A nanobody against a Roseivivax marinus antitoxin domain protein

The target was a protein from Roseivivax marinus containing an antitoxin Xre/MbcA/ParS-like toxin-binding domain.

Target sequence: MTDHDDRASRLSPIQQRLLAAGRDSVRDLQAAYDALADLARTEPTLWSSVVGMLGDEHDARTWMLTPQMALDYRRPYDMLDDPKDRRELIDHITRISFGTYT

Its site ran from a helix bearing Gly52, Met53 and Leu54, through a loop at Gly55 and Asp56, into a helix bearing Asp59, Thr62 and Trp63, and on to loop residues Thr66 and Gln68. Nearby, another helix ended in Ile96, Ser97 and Phe98.

The binder was a nanobody, numbered sequentially along its chain: QVQLVESGGGSAQPGGSLRLSCAVSGSLGPPFSVGWFRQAPGKQRELVARIFSFINFINYADSVKGRFTISRDNGWNTVYLQSNSLKPEDSAVYYCNVRPINVELFRRTDYWGQGTQVTVSS

Structure prediction before any mutation:
């Protein structure tokens, strides 16, 4: 039984995508997975805002890891450590969320 | 209410192309997203691509990135999935999905089409 095939079937779609792309080693993929899993726990308000903006957690995870043209091609995930970047990200999410009407 | 009708499915050879269409009718207030999902026999339904009406973001499954392109007309009356470099692994029933998005998440419900079969010979 191959460990990669069995592991890939248990991973989320975003984790499977990272593994399949060969961009990161298995250790680096695990670190990204752990950080994304922790976001819902450690940043529940931010996470809820992203999920609400996009409609589900799968899209929210992919969005967090995808370079965004509106954010100068930064990944939202990479904006979380610096307080100024984090504030800019929160403002961006808020603008999108409250700029859309039913 | 919203109604979705997929078309453009069929048989293809490996390396071939198909263009799937999703005709969207009815009242759909913004914001929303439109997605293509697929389900092969014995497997769970999976996202292929999703496009959003209110932000410049497209979510592609890794398995189709670079080969499939989601697009739409200006009025969101039709959403397309251009499926190139087809592989036997792409064989599945493809479903169109519309997801209304707003602040009242508990009232949100997805709309689904009936599906269209794509078969890529092995």
């Amino acid at each position: 039984m191959t460990d990669h095939d069995d592991r890939a079937s248990r991973l989320s779609p975003i984790q499977q995508r990272l593994l399949a792309a060969g961009r990161d080693s298995v250790r680096d993929l695990q670190a990204a997975y752990d950080a994304l899993a922790d976001l819902a726990r450690t940043e529940p308000t931010l996470w809820s805002s992203v999920v609400g903006m996009l409609g589900d957690e799968h899209d929210a995870r992919t969005w967090m890891l995808t370079p965004q043209m509106a954010l100068d091609y930064r990944r939202p995930y990479d904006m979380l450590d610096d307080p100024k970047d984090r504030r800019e990200l929160i403002d961006h999410i808020t603008r999108i969320s409250f700029g859309t009407y039913t | 209410q919203v109604q979705l009708v997929e078309s453009g499915g069929g048989s293809a050879q490996p390396g071939g192309s198909l263009r799937l269409s999703c005709a969207v009718s009815g009242s759909l207030g913004p914001p929303f997203s439109v997605g293509w999902f697929r389900q092969a026999p014995g497997k769970q339904r999976e996202l292929v691509a999703r496009i959003f009406s209110f932000i410049n973001f497209i979510n592609y499954a890794d398995s189709v990135k670079g080969r499939f392109t989601i697009s739409r007309d200006n009025g969101w009356n039709t959403v397309y999935l251009q499926s190139n470099s087809l592989k036997p692994e792409d064989s599945a029933v493809y479903y169109c999905n519309v997801r209304p998005i707003n602040v009242e998440l508990f009232r949100r419900t997805d709309y689904w089409g009936q599906g269209t079969q794509v078969t890529v010979s092995s």

All structures and binding outcomes here were computed predictions, and none was measured. Each candidate was made from the best design so far, the reference, and compared with it.

The first candidate changed proline 31 to phenylalanine in CDR1 and phenylalanine 54 to tyrosine in CDR2, and was less likely to bind, by the model. The proline had rested against the target's Tyr101, and the original phenylalanine against its Met53 and Ile96. No reliable pose emerged, so either the bulk at 31 or a hydroxyl on that greasy patch could have been responsible.

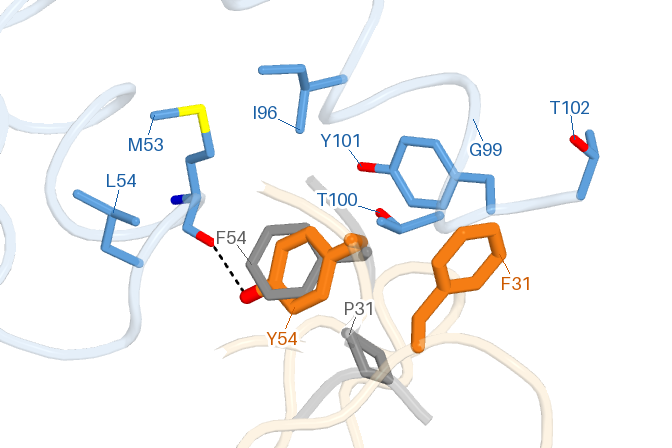
Proline 31 to phenylalanine and phenylalanine 54 to tyrosine near the target's Met53, Ile96 and Tyr101, with old side chains gray, new ones orange and target residues blue. Throughout, dashed lines are the polar contacts of just the one model drawn; the text counts only contacts that most of the models share.

Changing phenylalanine 54 to leucine alone made binding far less likely in the model, which could no longer place the nanobody with confidence. Leucine is also hydrophobic, so the target's Met53 and Ile96 seemed to need the size or flat face of the ring.

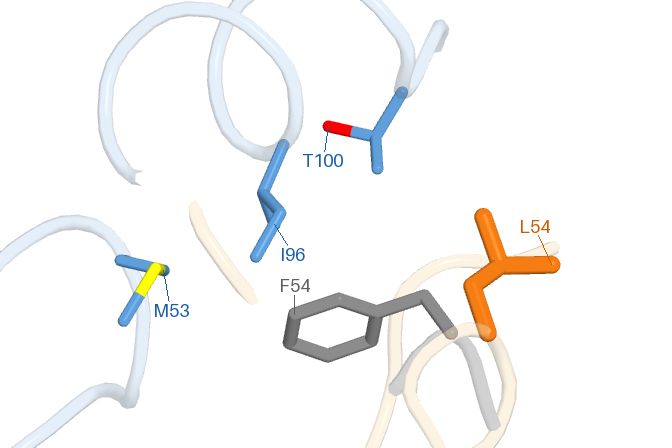
Phenylalanine 54 to leucine, overlaid on the earlier pose, near the target's Met53 and Ile96.

Next came phenylalanine 52 to tryptophan in CDR2 with isoleucine 101 to arginine in CDR3, a pair the model judged more likely to bind. The tryptophan kept the packing against the target's Leu54 and Asp59 and added a hydrogen bond to the Leu54 backbone, which phenylalanine's ring cannot donate. Where isoleucine had only grazed the target, arginine bonded to the backbone of its Ile96 and lay against Ser97 and Tyr101. The binder's Phe57 also gained contact with the target's Leu54. Credit could not be divided, and both substitutions entered the reference.

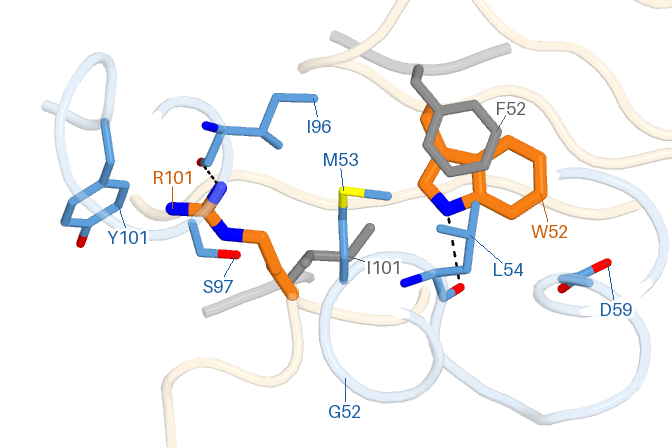
Phenylalanine 52 to tryptophan and isoleucine 101 to arginine, with the target's Leu54, Asp59, Ile96, Ser97 and Tyr101.

With tryptophan 52 to isoleucine and asparagine 102 to histidine, binding became far less likely, by the model, and the pose was uncertain. The asparagine had only brushed the target's Gly52, so losing the tryptophan's ring and hydrogen bond was the likelier cause, though this was not isolated.

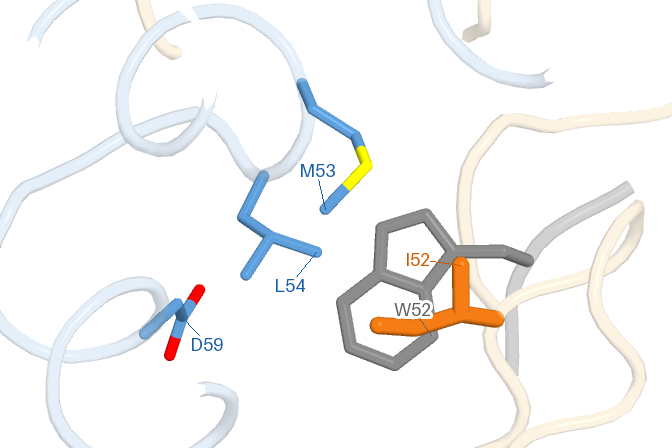
Tryptophan 52 to isoleucine beside the target's Met53, Leu54 and Asp59.

Proline 31 to lysine gave a candidate that the model found more likely to bind. In place of proline's packing on the target's Tyr101, lysine formed hydrogen bonds to the backbone of Ile96 and Ser97. Carbonyls exposed at the end of a helix suit a positive amine, which probably explained the gain. The binder's Arg101 gave up its contacts with the target's Ile96 and Tyr101, but on balance this became the reference.

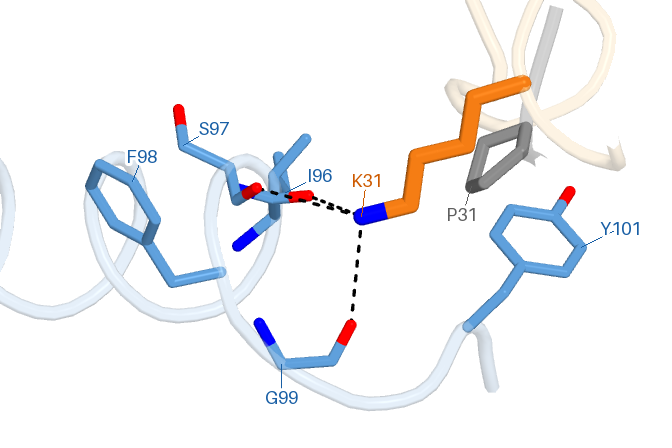
Proline 31 to lysine near the target's Ile96, Ser97 and Tyr101.

Phenylalanine 57 to threonine in CDR2, with arginine 99 to tyrosine in CDR3, left the nanobody far less likely to bind, by the model, and without a dependable pose. The phenylalanine had covered the target's Leu54, Thr62, Trp63 and Thr66, and the arginine had formed a salt bridge with its Asp56. Threonine is much smaller and tyrosine uncharged, so either loss could have mattered.

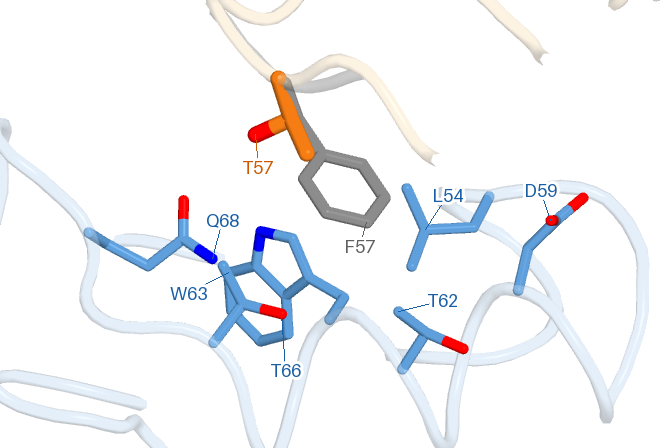
Phenylalanine 57 to threonine, overlaid on the earlier pose, near the target's Leu54, Thr62, Trp63 and Thr66.

Another candidate paired phenylalanine 57 to tyrosine with arginine 99 to threonine, and the model rated it far less likely to bind. Again no pose was convincing. Since a ring remained at 57, suspicion fell on the missing charge opposite the target's Asp56, although the new hydroxyl could also have hurt.

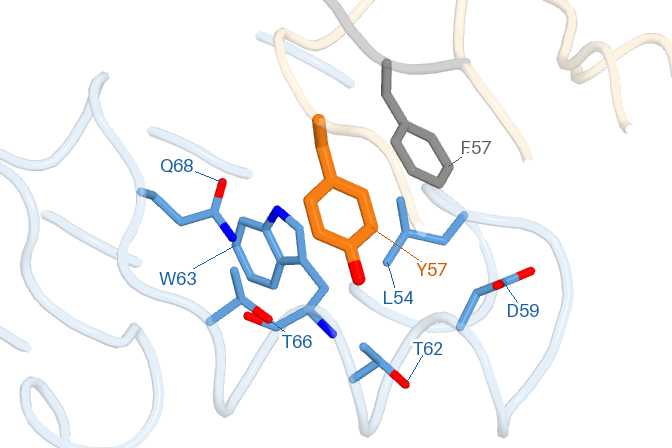
Phenylalanine 57 to tyrosine near the target's Leu54, Thr62, Trp63 and Thr66.

Serine 53 to asparagine and phenylalanine 57 to tryptophan together made binding more likely, by the model. Neither residue at the binder's position 53 made lasting contact. The tryptophan still lay on the target's Leu54, Thr62 and Trp63, and reached Gln68 instead of Thr66. A broader ring plausibly covered this surface better, though asparagine might have influenced the loop's shape. Both were carried forward.

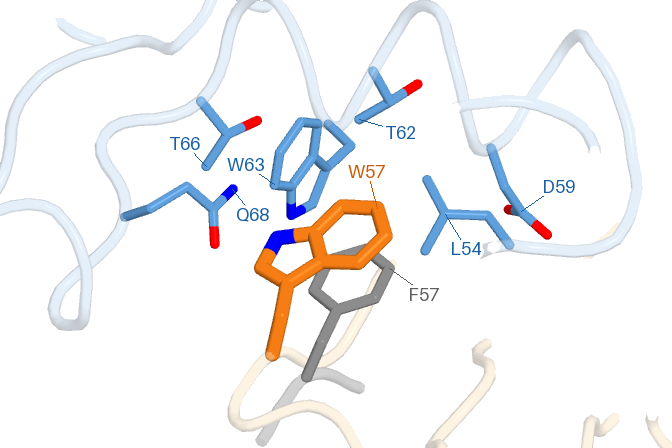
Phenylalanine 57 to tryptophan with the target's Leu54, Thr62, Trp63, Thr66 and Gln68.

Returning tryptophan 57 to phenylalanine and arginine 101 to isoleucine left the modelled likelihood of binding about unchanged. The smaller ring traded the target's Gln68 for Thr66. Isoleucine lost the arginine's hydrogen bonds to the target's Ser97, but the binder's Val103 now settled against Gly52, Ser97 and Phe98. Gains and losses may have cancelled, and the reference stood.

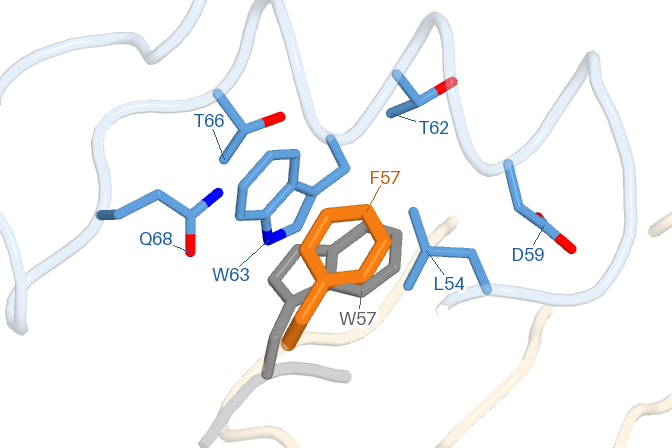
Tryptophan 57 to phenylalanine with the target's Leu54, Thr62, Trp63, Thr66 and Gln68.

After asparagine 59 to serine in CDR2 and arginine 108 to proline in CDR3, the model considered binding far less likely. Serine kept the hydrogen bond to the target's Asp59 but lost the packing on Thr62, while proline lost only a glancing contact with its Gly52 and Gly55. These small changes hardly explained the drop; proline may have distorted CDR3.

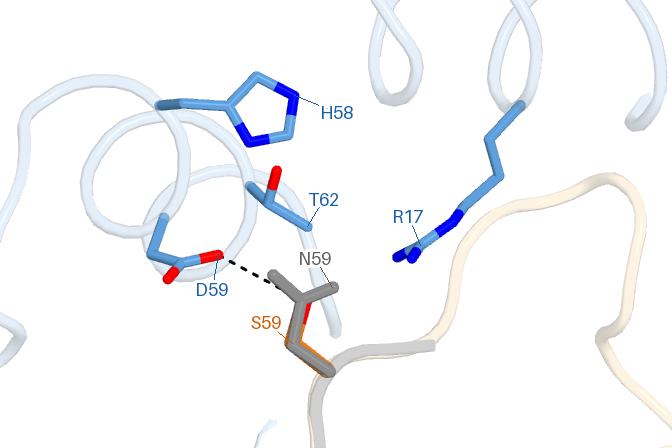
Asparagine 59 to serine near the target's Asp59 and Thr62.

Isoleucine 55 to leucine in CDR2, combined with tryptophan 57 to phenylalanine, was less likely to bind, by the model. Leucine kept contact with the target's Ile96 but shifted from Met53 to Leu54, and the smaller ring again exchanged Gln68 for Thr66. The hydrophobic character was preserved, so shape probably mattered at one or both positions.

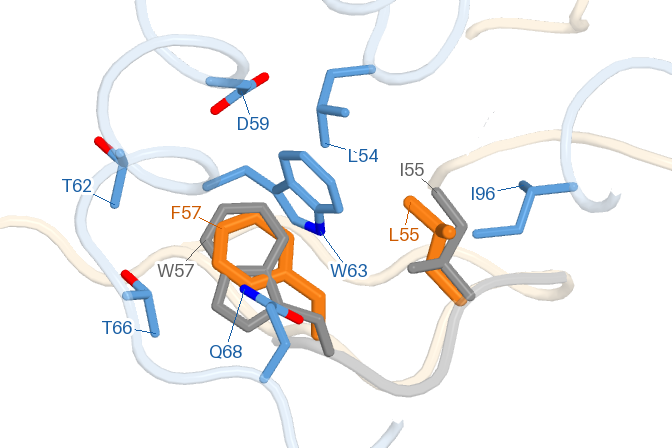
Isoleucine 55 to leucine and tryptophan 57 to phenylalanine near the target's Leu54, Thr62, Trp63 and Ile96.

The model found phenylalanine 54 to leucine with arginine 108 to lysine far less likely to bind, and offered no trustworthy pose. The ring had lain on the target's Ile96, whereas the arginine was peripheral. The same leucine alone had already caused a large predicted loss, making it the probable cause here.

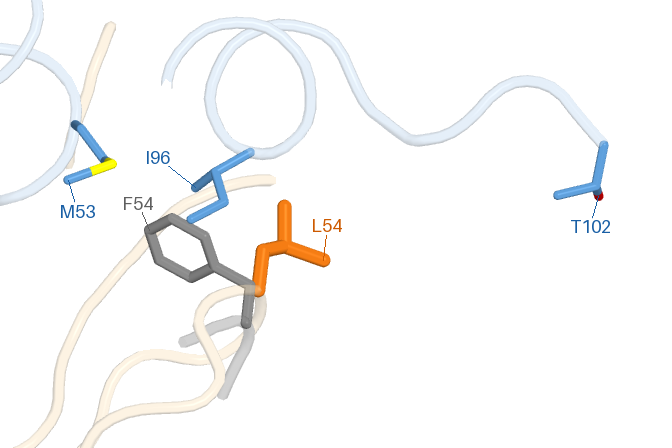
Phenylalanine 54 to leucine near the target's Met53 and Ile96.

Lysine 31 to leucine, on its own, made the nanobody far less likely to bind, by the model, and its placement uncertain. In the reference, lysine had bonded to the backbone of the target's Ile96, Ser97 and Gly99, which a leucine side chain cannot do. Proline had held a pose without those bonds, so leucine may also have fitted poorly at this polar spot.

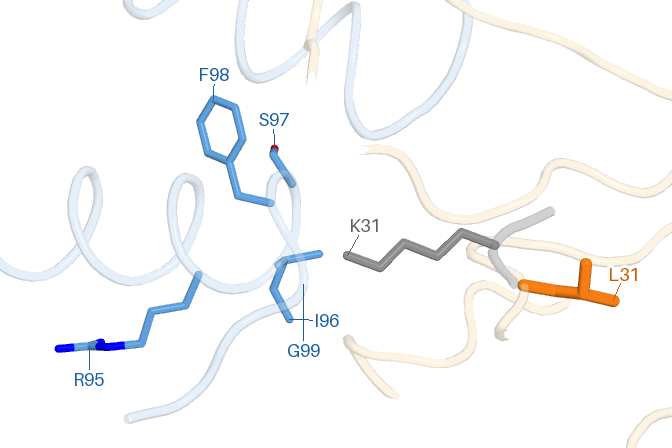
Lysine 31 to leucine near the target's Ile96, Ser97 and Gly99.

For lysine 31 to asparagine with asparagine 59 to serine, the model's verdict was that binding was far less likely, with no settled pose. Asparagine can donate hydrogen bonds, but may have lacked the reach and charge for the target's helix end. The serine, which had earlier lost contact with the target's Thr62, could have shared the blame.

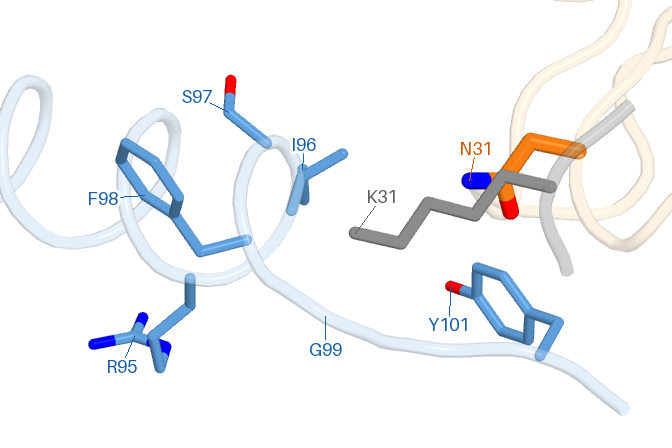
Lysine 31 to asparagine near the target's Ile96, Ser97 and Gly99.

Arginine 101 to isoleucine and leucine 105 to glutamate, both in CDR3, produced a candidate more likely to bind, by the model. Isoleucine again gave up the bonds to the target's Ser97 and only skimmed Gly52 through Gly55, while the binder's Val103 again packed against Gly52, Ser97 and Phe98. That recurrence suggested that removing the arginine made room for the valine. Position 105 had no lasting contact before or after, so the contacts did not explain any contribution from glutamate. This became the reference.

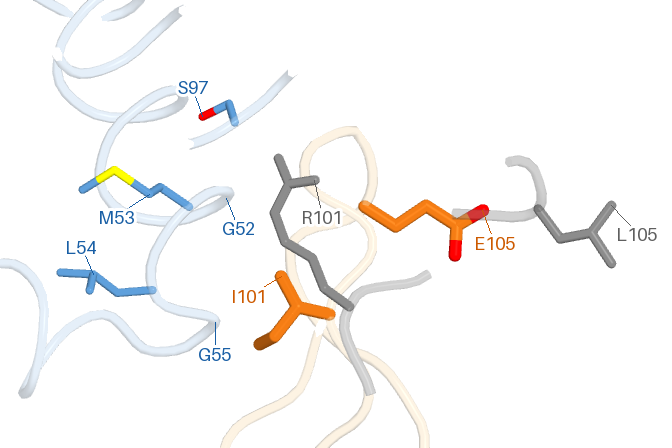
Arginine 101 to isoleucine and leucine 105 to glutamate, with the target's Gly52 through Gly55 and Ser97.

Arginine 50 to glutamate in CDR2, with arginine 99 to lysine, made binding far less likely in the model and left the pose unresolved. The binder's Arg50 had formed a salt bridge with the target's Asp59, which glutamate would be expected to repel. Its Arg99 had paired with the target's Asp56 while also packing on Gly55 and bonding to that backbone, a combination lysine might not reproduce despite its charge.

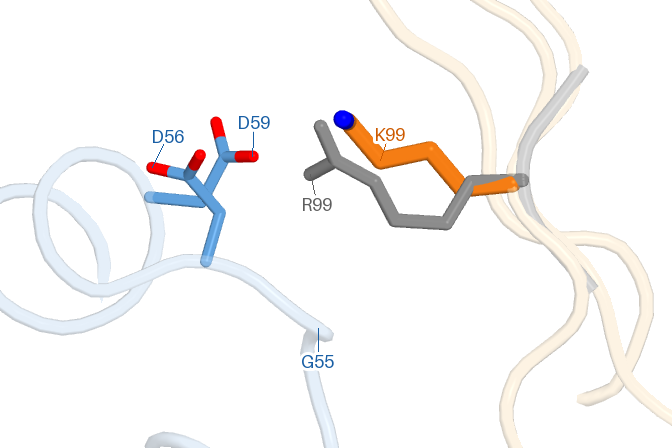
Arginine 99 to lysine, overlaid on the earlier pose, near the target's Gly55, Asp56 and Asp59.

Arginine 50 to threonine alone was less likely to bind, by the model. The short, neutral side chain scarcely reached the target's Asp59. The pose survived, suggesting that this salt bridge helped without being indispensable.

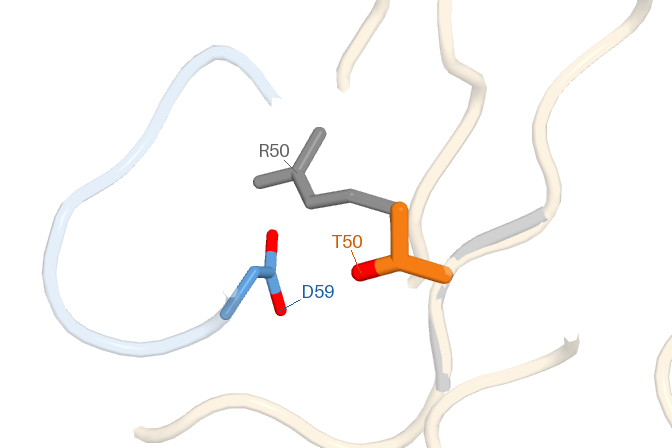
Arginine 50 to threonine near the target's Asp59, with the old binder overlaid on the new pose.

The best design overall was the reference carrying Lys31, Trp52, Asn53, Trp57 and Glu105, with its original Ile101 restored. By the model, it was far more likely to bind than the starting nanobody, and its interface was confidently predicted.

Its sequence: QVQLVESGGGSAQPGGSLRLSCAVSGSLGPKFSVGWFRQAPGKQRELVARIWNFINWINYADSVKGRFTISRDNGWNTVYLQSNSLKPEDSAVYYCNVRPINVEEFRRTDYWGQGTQVTVSS

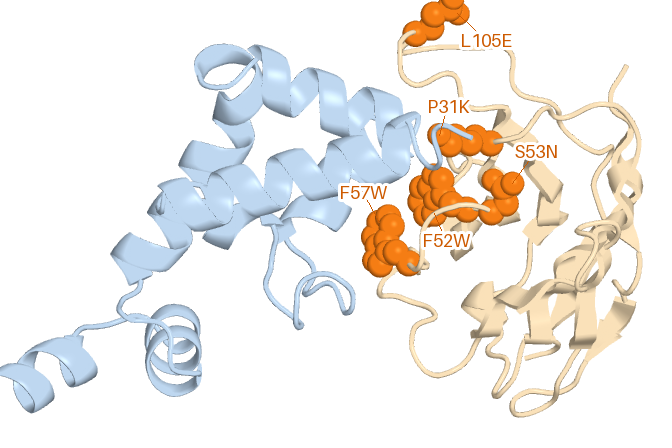
The final complex, with the target pale blue, the binder pale orange and side chains differing from the start as orange spheres.

For this target, the predictions favored an aromatic, hydrophobic CDR2: Trp52 packing on and hydrogen bonding to the target's Leu54, Phe54 and Ile55 against its Met53 and Ile96, and a large ring, preferably Trp57, across its Leu54, Thr62 and Trp63. Around that core they favored long, positive side chains, with Lys31 at the backbone of the target's Ile96 and Ser97, Arg50 at its Asp59, and Arg99 at its Gly55 and Asp56. The binder's Asn59 added contact with the target's Asp59 and Thr62, and the binder's Val103 with Gly52, Ser97 and Phe98 when position 101 was isoleucine.

The clearest things to avoid, by these predictions, were leucine at binder positions 31 or 54 and loss of the charge at 50. Replacing the binder's Arg99 or Asn59, removing the rings at 52 or 57, and putting proline at 108 also looked unfavorable, though these were tested only alongside other substitutions.